Target, a contact-dependent growth inhibition immunity protein from Morganella psychrotolerans: MINLNSADNKEFKVAVDFNGDYYYFVTLFDYGLWLPDYTLDPIILTKDAEAIDLGASLKKAFFRSETTDTKSSYIFDHQENKINYEKNTKKIMALGGYKNKKAFFKNMKHCGVRQVNDLITIRPSNHVKLEAWSGECISETDCVTIPASASDEELGHAIIEGFSRCRGRQF

Starting binder, an 85-residue minibinder: MSRRRRDDARAEELIAQMEDMDDDEIEDFLEELSDEELEIVYRYLKRRFSDDGDDDSVELFFAFLLVIQVLFRRLNRRRGRRRRR

Co-folded model of the target and the binder:
């Protein structure tokens, strides 16, 4: 009876980060809130990735929300999330050759990428603390919008454009 | 609208007070809040991490999880009190 809403209500959310060396795609999961799962590795690409690879990775990251079982009863647990965040961050930094958080995060740009039905919206952010990005003062016109039917290459160019609109402090 | 703006301003004041606290201090601070104040902080943080907020602050995220934990404990205490009858 609500088939139109159920069948057409595709919603995905991914955090895409870029620190000048690597792209990181972090799938968010819908528990009534969109939450990361810090026990999962992000999809990682080098700075030399082509637009088509970025678009393909975004689609893979979206699809993970449908294929990955994250029914842990502790997804809301403060301590578990904090421990897992620190473990995951250390692992990722080691893979990239970063010796400290400042080197890893100081140039990090963050875009929130959301698909609702047939529209993808890429929202840039303002880098306000070493490990914090704010959507405050980011207008709808700052966002990049693109059809979900766009090619991988077109999506990748949209992601790159989203990063070009990011703002931030010097760290 | 004025109620939402007042509630958001109050939530921002409360969140600012937590800025230099460690986890134990934050938890104690949240436990001392009235039910109304805690709900105001919860709604504010939920919006910040929902579709329109798009904040990605790990410190604020962990504070949000502590708010949820405190709310859950209050709910359990109310269930315990009802069982006293």
């Amino acid at each position: 009876m609500i088939n139109l809403n159920s069948a057409d209500n595709k919603e995905f959310k991914v955090a895409v980060d870029f620190n000048g060396d690597y792209y990181y795609f972090v799938t968010l999961f819908d528990y009534g809130l969109w939450l990361p799962d810090y026990t999962l590795d992000p999809i990682i690409l080098t700075k030399d990735a082509e637009a088509i690879d970025l678009g393909a990775s975004l689609k893979k990251a979206f699809f993970r929300s449908e294929t990955t079982d994250t029914k842990s009863s502790y997804i809301f647990d403060h301590q578990e999330n904090k421990i897992n965040y620190e473990k995951n961050t250390k692992k990722i930094m080691a893979l990239g050759g970063y010796k400290n958080k400042k080197a890893f995060f100081k140039n990090m740009k963050h875009c929130g990428v959301r698909q609702v039905n047939d529209l993808i919206t890429i929202r840039p952010s303002n880098h306000v603390k070493l490990e914090a990005w704010s959507g405050e003062c980011i207008s709808e016109t700052d966002c990049v919008t693109i059809p979900a039917s766009a090619s991988d290459e077109e999506l990748g160019h949209a992601i790159i454009e989203g990063f070009s609109r990011c703002r931030g402090r010097q760290f | 609208m004025s109620r939402r703006r007042r509630d958001d301003a109050r939530a921002e004041e409360l969140i600012a007070q937590m800025e230099d606290m460690d986890d134990d201090e934050i938890e104690d601070f949240l436990e001392e809040l009235s039910d109304e104040e805690l709900e105001i902080v919860y709604r504010y943080l939920k919006r910040r991490f929902s579709d329109d907020g798009d904040d990605d602050s790990v410190e604020l995220f962990f504070a949000f999880l502590l708010v949820i934990q405190v709310l859950f404990r209050r709910l359990n205490r109310r269930r315990g009190r009802r069982r006293r009858r």

The site on the target included a helical stretch bearing His78, Lys82 and Tyr85, strand residues such as Lys13, His110 and Trp133, and a loop around Leu33. All structures and binding outcomes here were computed, with nothing measured. Each candidate was built on the best design so far, the incumbent, and its substitutions were kept only if it outranked that design.

## Candidate 1: position 56

Binder aspartate 56 was changed to glutamine. This loop residue had touched target His110 and Trp133, hydrogen-bonded to His110, and sat near the like-charged Asp17. With glutamine included, the binder was predicted to track the incumbent closely. The packing and a backbone hydrogen bond to Trp133 survived, while losing the His110 bond may have offset relief from repulsion.

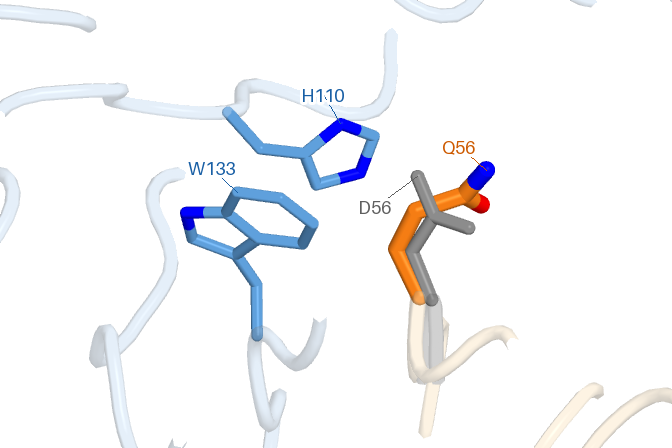
Aspartate 56 to glutamine beside target His110 and Trp133, with the old side chain gray, the new one orange and target residues blue. Dashes in these pictures mark polar contacts in a single prediction; the text counts only contacts that most of the models share.

## Candidate 2: positions 49, 59 and 69

The binder took phenylalanine 49 to proline in helix 3, plus glutamate 59 to asparagine and glutamine 69 to methionine in helix 4. Only Gln69 had reached the target, grazing His78. The set was expected to lower affinity sharply. No reliable pose emerged. Proline may have disrupted the helix, but its effect was not isolated.

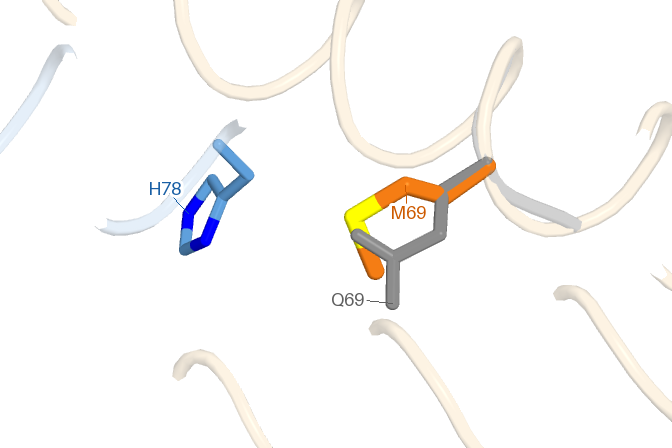
Glutamine 69 to methionine near target His78, with the variant overlaid on the earlier pose.

## Candidate 3: position 58

Binder valine 58, resting against target Tyr85 and Glu131 from helix 4, became phenylalanine. Predicted binding was impaired. The complex could not be modelled with confidence, perhaps because the ring was too bulky for this spot.

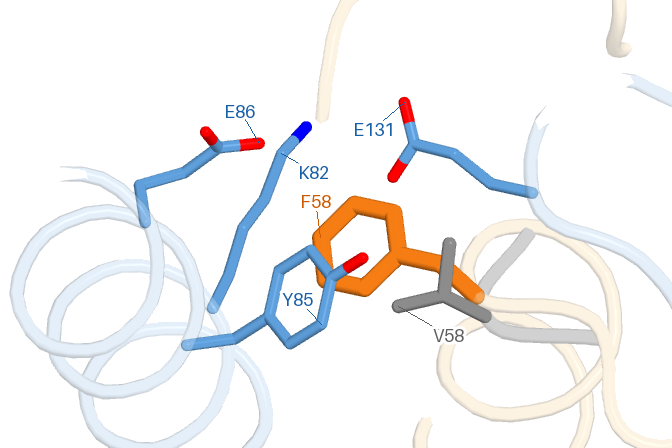
Valine 58 to phenylalanine among target Lys82, Tyr85, Glu86 and Glu131.

## Candidate 4: positions 55, 61 and 62

The substitutions were aspartate 55 to glutamate, phenylalanine 61 to valine and phenylalanine 62 to asparagine. Binder Asp55 had hydrogen-bonded to the target's Gly135 backbone. In helix 4, Phe61 had covered target Leu35, Pro36 and Tyr38, and Phe62 had covered Asn81, Lys82 and Tyr85. The computed verdict was a large loss. The pose became uncertain, plausibly because removing both rings stripped away much of the nonpolar contact surface.

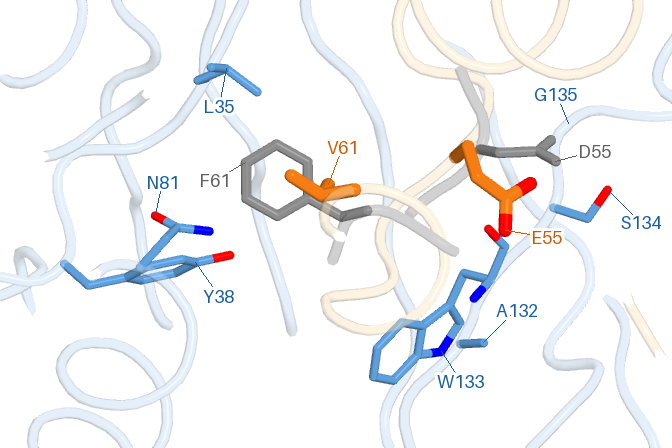
Aspartate 55 to glutamate and phenylalanine 61 to valine near target Leu35, Tyr38 and Gly135.

## Candidate 5: positions 46, 50 and 56

This candidate combined lysine 46 to alanine, serine 50 to aspartate and aspartate 56 to glutamate. From helix 3, Lys46 had leaned on target Leu33 and Ser50 had brushed Lys13, while Asp56 lay against His110 and Trp133. With all three, the binder was predicted to roughly match the incumbent. Binder Asp50 gained a backbone hydrogen bond to target Lys13, and Glu56 still held Trp133. Ala46 lost contact, and binder Asp51 lost its salt bridge to target Arg114. These shifts may have cancelled.

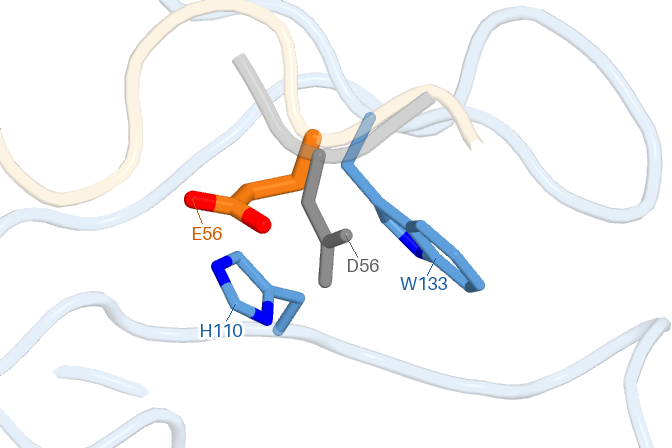
Aspartate 56 to glutamate beside target His110 and Trp133.

## Candidate 6: position 59

Binder glutamate 59, which had no lasting target contact, was shortened to aspartate. The substitution was expected to leave affinity intact. Aspartate made no lasting contact either, and kept the same charge.

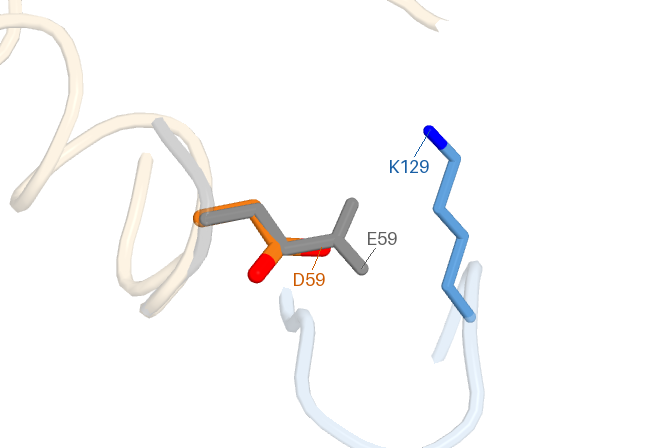
Glutamate 59 to aspartate near target Lys129.

## Candidate 7: position 54

In the binder's loop, aspartate 54 became glutamine. It had formed salt bridges with target Lys13 and Arg123. Predicted binding was preserved. The bridges disappeared, but Gln54 bonded backbone to backbone with target Gly135, and binder Asp55 hydrogen-bonded to target Ser134. The loop apparently had alternative ways to attach.

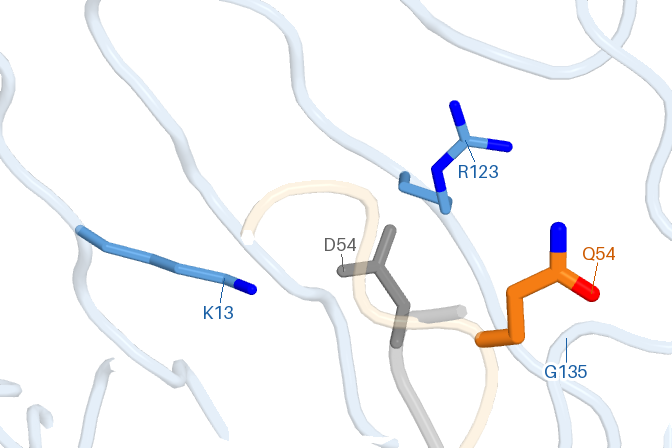
Aspartate 54 to glutamine near target Lys13, Arg123 and Gly135.

## Candidate 8: position 56

Binder aspartate 56, against target His110 and Trp133, was changed to isoleucine. The computed verdict was neutral. Like glutamine and glutamate, isoleucine kept the packing and the backbone bond to Trp133, suggesting that side-chain polarity mattered little here.

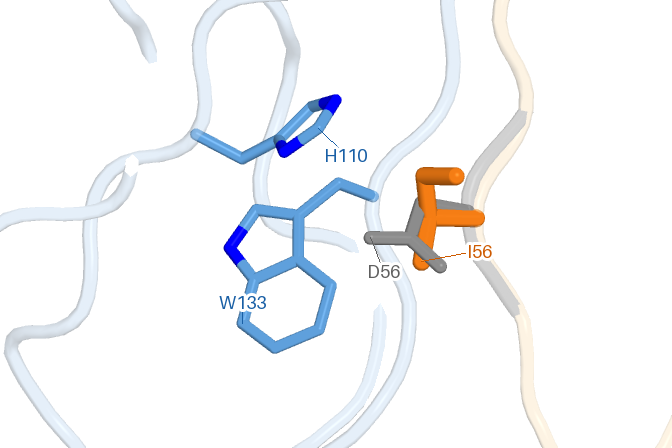
Aspartate 56 to isoleucine beside target His110 and Trp133.

## Candidate 9: positions 57 and 58

The binder took serine 57 to asparagine and valine 58 to isoleucine. Ser57, in the loop, had touched target Ala132, and Val58 had touched Tyr85 and Glu131. With this pair, the binder was predicted to outbind the incumbent, and so replaced it. Asn57 stayed on Ala132, while Ile58 added contact with target Tyr38 and a backbone bond to Glu131. One extra carbon may have filled space without phenylalanine's bulk, although neither substitution was tested alone.

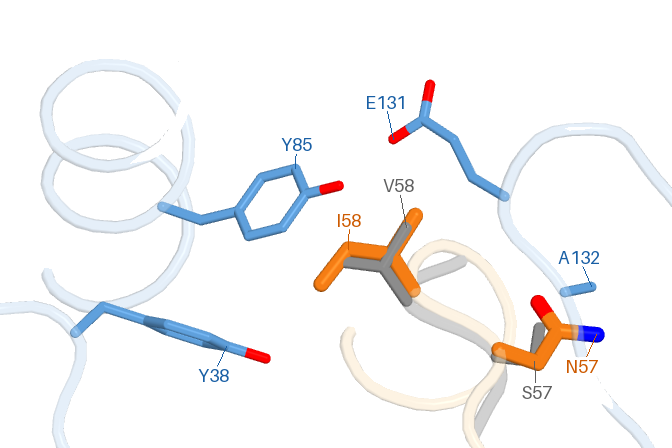
Valine 58 to isoleucine and serine 57 to asparagine near target Tyr38, Tyr85, Glu131 and Ala132.

## Candidate 10: positions 12, 62 and 65

The substitutions were glutamate 12 to arginine, phenylalanine 62 to alanine and leucine 65 to valine. Binder Glu12, in helix 1, had been near the like-charged target Glu136. Phe62 and Leu65 had together covered target Phe76, His78, Asn81, Lys82 and Tyr85. The trio was expected to cut affinity severely. No dependable pose was found. Shrinking two neighbouring hydrophobic side chains probably outweighed any benefit from reversing the charge.

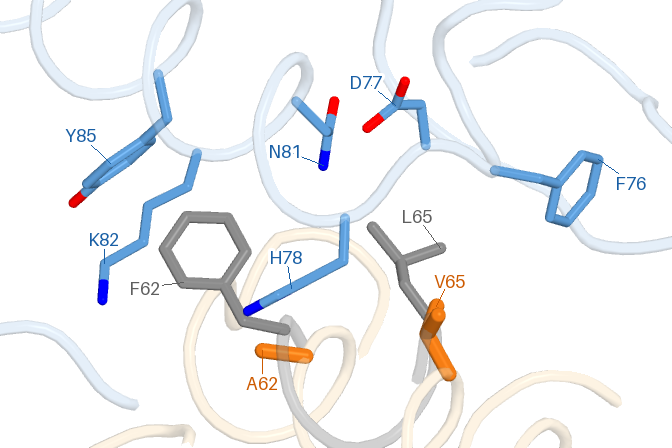
Leucine 65 to valine and phenylalanine 62 to alanine facing target Phe76, His78, Asn81 and Tyr85.

## Candidate 11: position 56

Binder aspartate 56, still touching target His110 and Trp133 and close to Asp17, became glycine. Predicted binding improved, making this the incumbent. The backbone bond to Trp133 remained and the loop's contacts rearranged. Binder Gly53 and Asp54 now hydrogen-bonded to the target's Gly135 backbone in place of Asp55, and Asp54 traded its Lys13 salt bridge for a bond to Ser134. Glutamine and isoleucine had also removed the charge without a gain, so glycine's backbone freedom was the likelier cause.

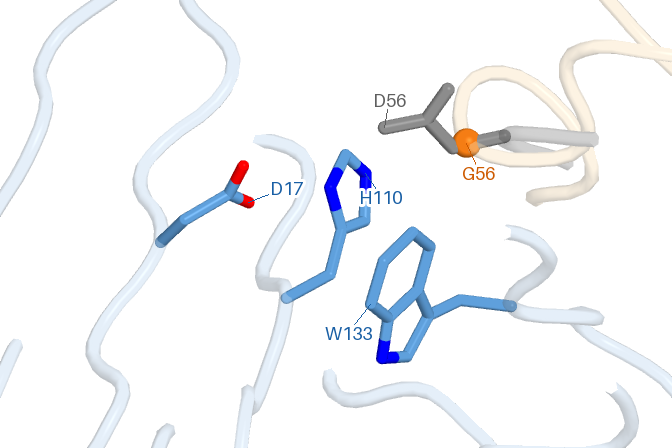
Aspartate 56 to glycine near target Asp17, His110 and Trp133.

## Candidate 12: position 72

Binder phenylalanine 72, in helix 4 and clear of the target, became tryptophan. The computed verdict was no real change. Binder Gln69 settled against target His78, but the larger ring itself stayed out of contact.

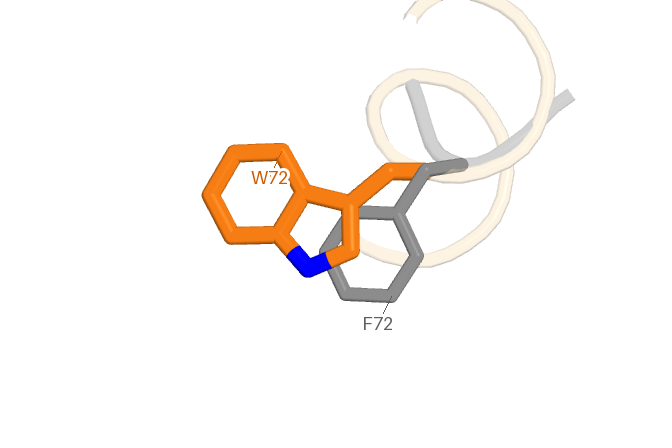
Phenylalanine 72 to tryptophan, with no target residue close enough to draw.

## Candidate 13: positions 58 and 64

This candidate paired isoleucine 58 to phenylalanine with phenylalanine 64 to isoleucine, both in helix 4. Ile58 had contacted target Tyr38, Tyr85 and Glu131, and Phe64 had contacted Leu33. With both included, the binder was predicted to fall far short of the incumbent. Phe58 exchanged target Glu131 for Trp133, and Ile64 scarcely reached Leu33. Phenylalanine 58 had already done poorly alone, so it probably contributed, perhaps alongside looser packing at 64.

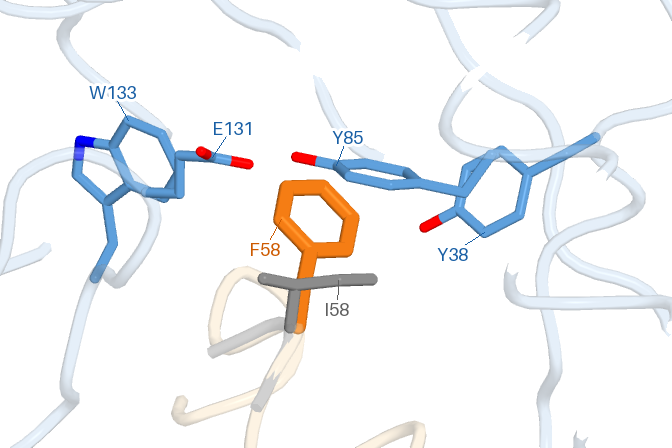
Isoleucine 58 to phenylalanine among target Tyr38, Tyr85, Glu131 and Trp133.

## Candidate 14: positions 19, 23 and 54

The binder took glutamate 19 to phenylalanine, aspartate 23 to serine and aspartate 54 to isoleucine. Glu19 in helix 1 and Asp23 in helix 2 had formed salt bridges with target Lys129 and Lys82 respectively, and Asp54 had bonded to Ser134 and Gly135. The combination was expected to lower affinity greatly. Both bridges gave way to hydrogen bonds, Ile54 lost contact, and binder Gly53 released target Gly135. Isoleucine's side chain cannot hydrogen-bond, but the cost could not be divided among the three.

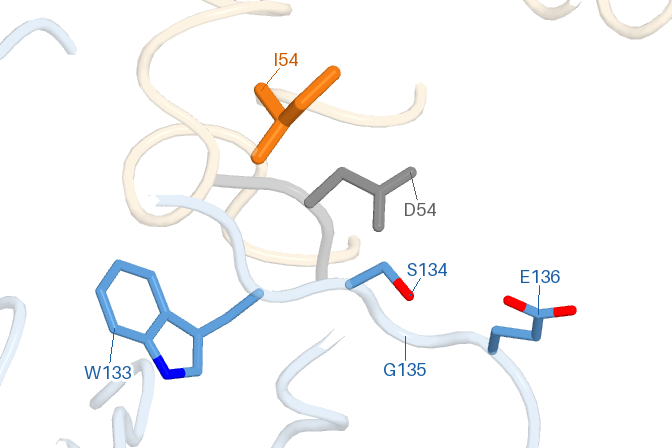
Aspartate 54 to isoleucine beside target Trp133, Ser134, Gly135 and Glu136.

## Candidate 15: positions 23, 49 and 61

The substitutions were aspartate 23 to lysine, phenylalanine 49 to lysine and phenylalanine 61 to tyrosine. Binder Asp23 had paired with target Lys82, Phe49 had made a backbone bond to Lys13, and Phe61 had lain against Leu35, Pro36 and Asn81. Predicted binding was heavily impaired. Both new lysines made only glancing contacts, while Tyr61 stayed packed and hydrogen-bonded to Asn81. Placing positive charges near target lysines was a plausible cause, though the hydroxyl was not tested separately.

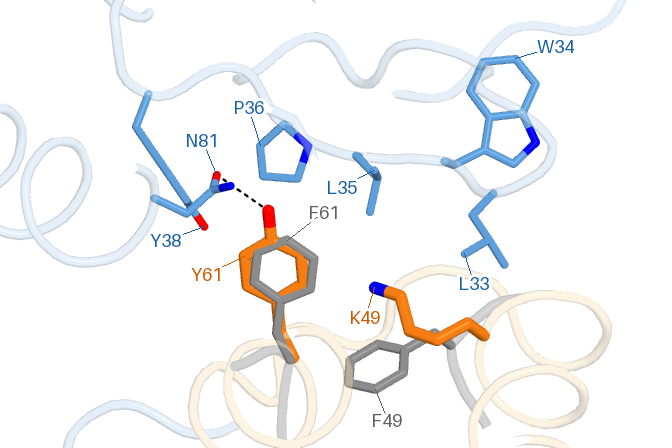
Phenylalanine 61 to tyrosine and phenylalanine 49 to lysine near target Trp34, Leu35, Pro36 and Asn81.

## Candidate 16: positions 49, 50 and 64

This candidate combined phenylalanine 49 to histidine, serine 50 to asparagine and phenylalanine 64 to leucine. Binder Phe49 and Ser50 had made backbone bonds to target Lys13, and Phe64 had touched Leu33. The computed verdict was a gain, and it became the incumbent. His49 hydrogen-bonded to the target's Trp34 backbone. Asn50 kept the Lys13 bond, bonded to the Gly32 and Trp34 backbones, and nestled against Leu33 and Trp34. Leu64 stayed on Leu33, and binder Asp51 and Asp55 gained salt bridges to target Arg114 and Lys13 respectively. Polar side chains seemed to suit this loop's exposed backbone, but the credit belonged to the set.

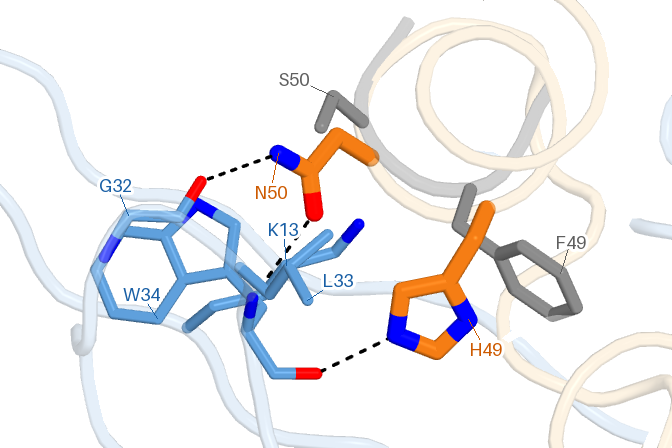
Serine 50 to asparagine and phenylalanine 49 to histidine near target Lys13, Gly32, Leu33 and Trp34.

## Candidate 17: position 54

Binder aspartate 54, hydrogen-bonded to target Ser134 and Gly135, became asparagine. With it, the binder was predicted to perform much like the incumbent. Both bonds survived, suggesting that they did not need the charge.

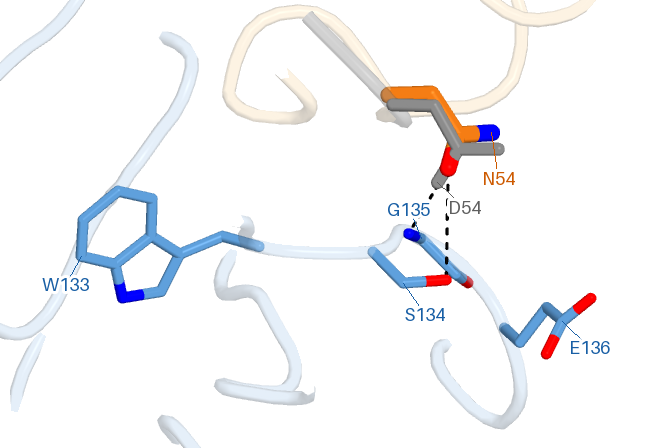
Aspartate 54 to asparagine beside target Ser134 and Gly135.

## The resulting design

Candidate 16 was the best overall, predicted to bind far better than the start, with a confidently modelled interface. It carried His49, Asn50, Gly56, Asn57, Ile58 and Leu64.

Final binder: MSRRRRDDARAEELIAQMEDMDDDEIEDFLEELSDEELEIVYRYLKRRHNDDGDDGNIELFFALLLVIQVLFRRLNRRRGRRRRR

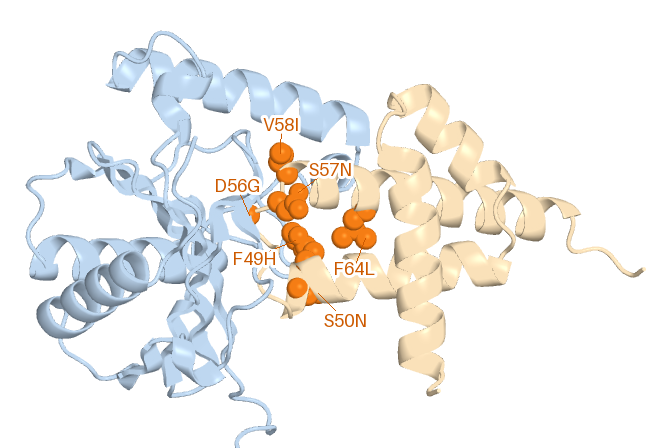
The final complex, with the target pale blue, the binder pale orange and side chains that differ from the start as orange spheres.

## What the predictions favored

The predictions favored a hydrophobic face on binder helix 4. Ile58 met target Tyr38 and Tyr85, Phe61 and Leu64 covered the Leu33 to Pro36 loop, and Phe62, Leu65, Leu66 and Ile68 lay along the stretch from Phe76 to Tyr85. Position 58 suited a medium aliphatic side chain.

Around that face, they favored glycine at binder position 56, a hydrogen-bonding residue such as aspartate or asparagine at 54, and histidine and asparagine at 49 and 50, tested as a set with Leu64. In the final model, binder Asp23, Asp51, Asp55 and Glu59 paired with target Lys82, Arg114, Lys13 and Lys129 respectively.

They argued against phenylalanine at binder position 58. On the weaker evidence of combined substitutions, they also disfavored shrinking 61, 62 or 65, proline at 49, isoleucine at 54, and replacing Asp23 or placing lysines opposite the target's own.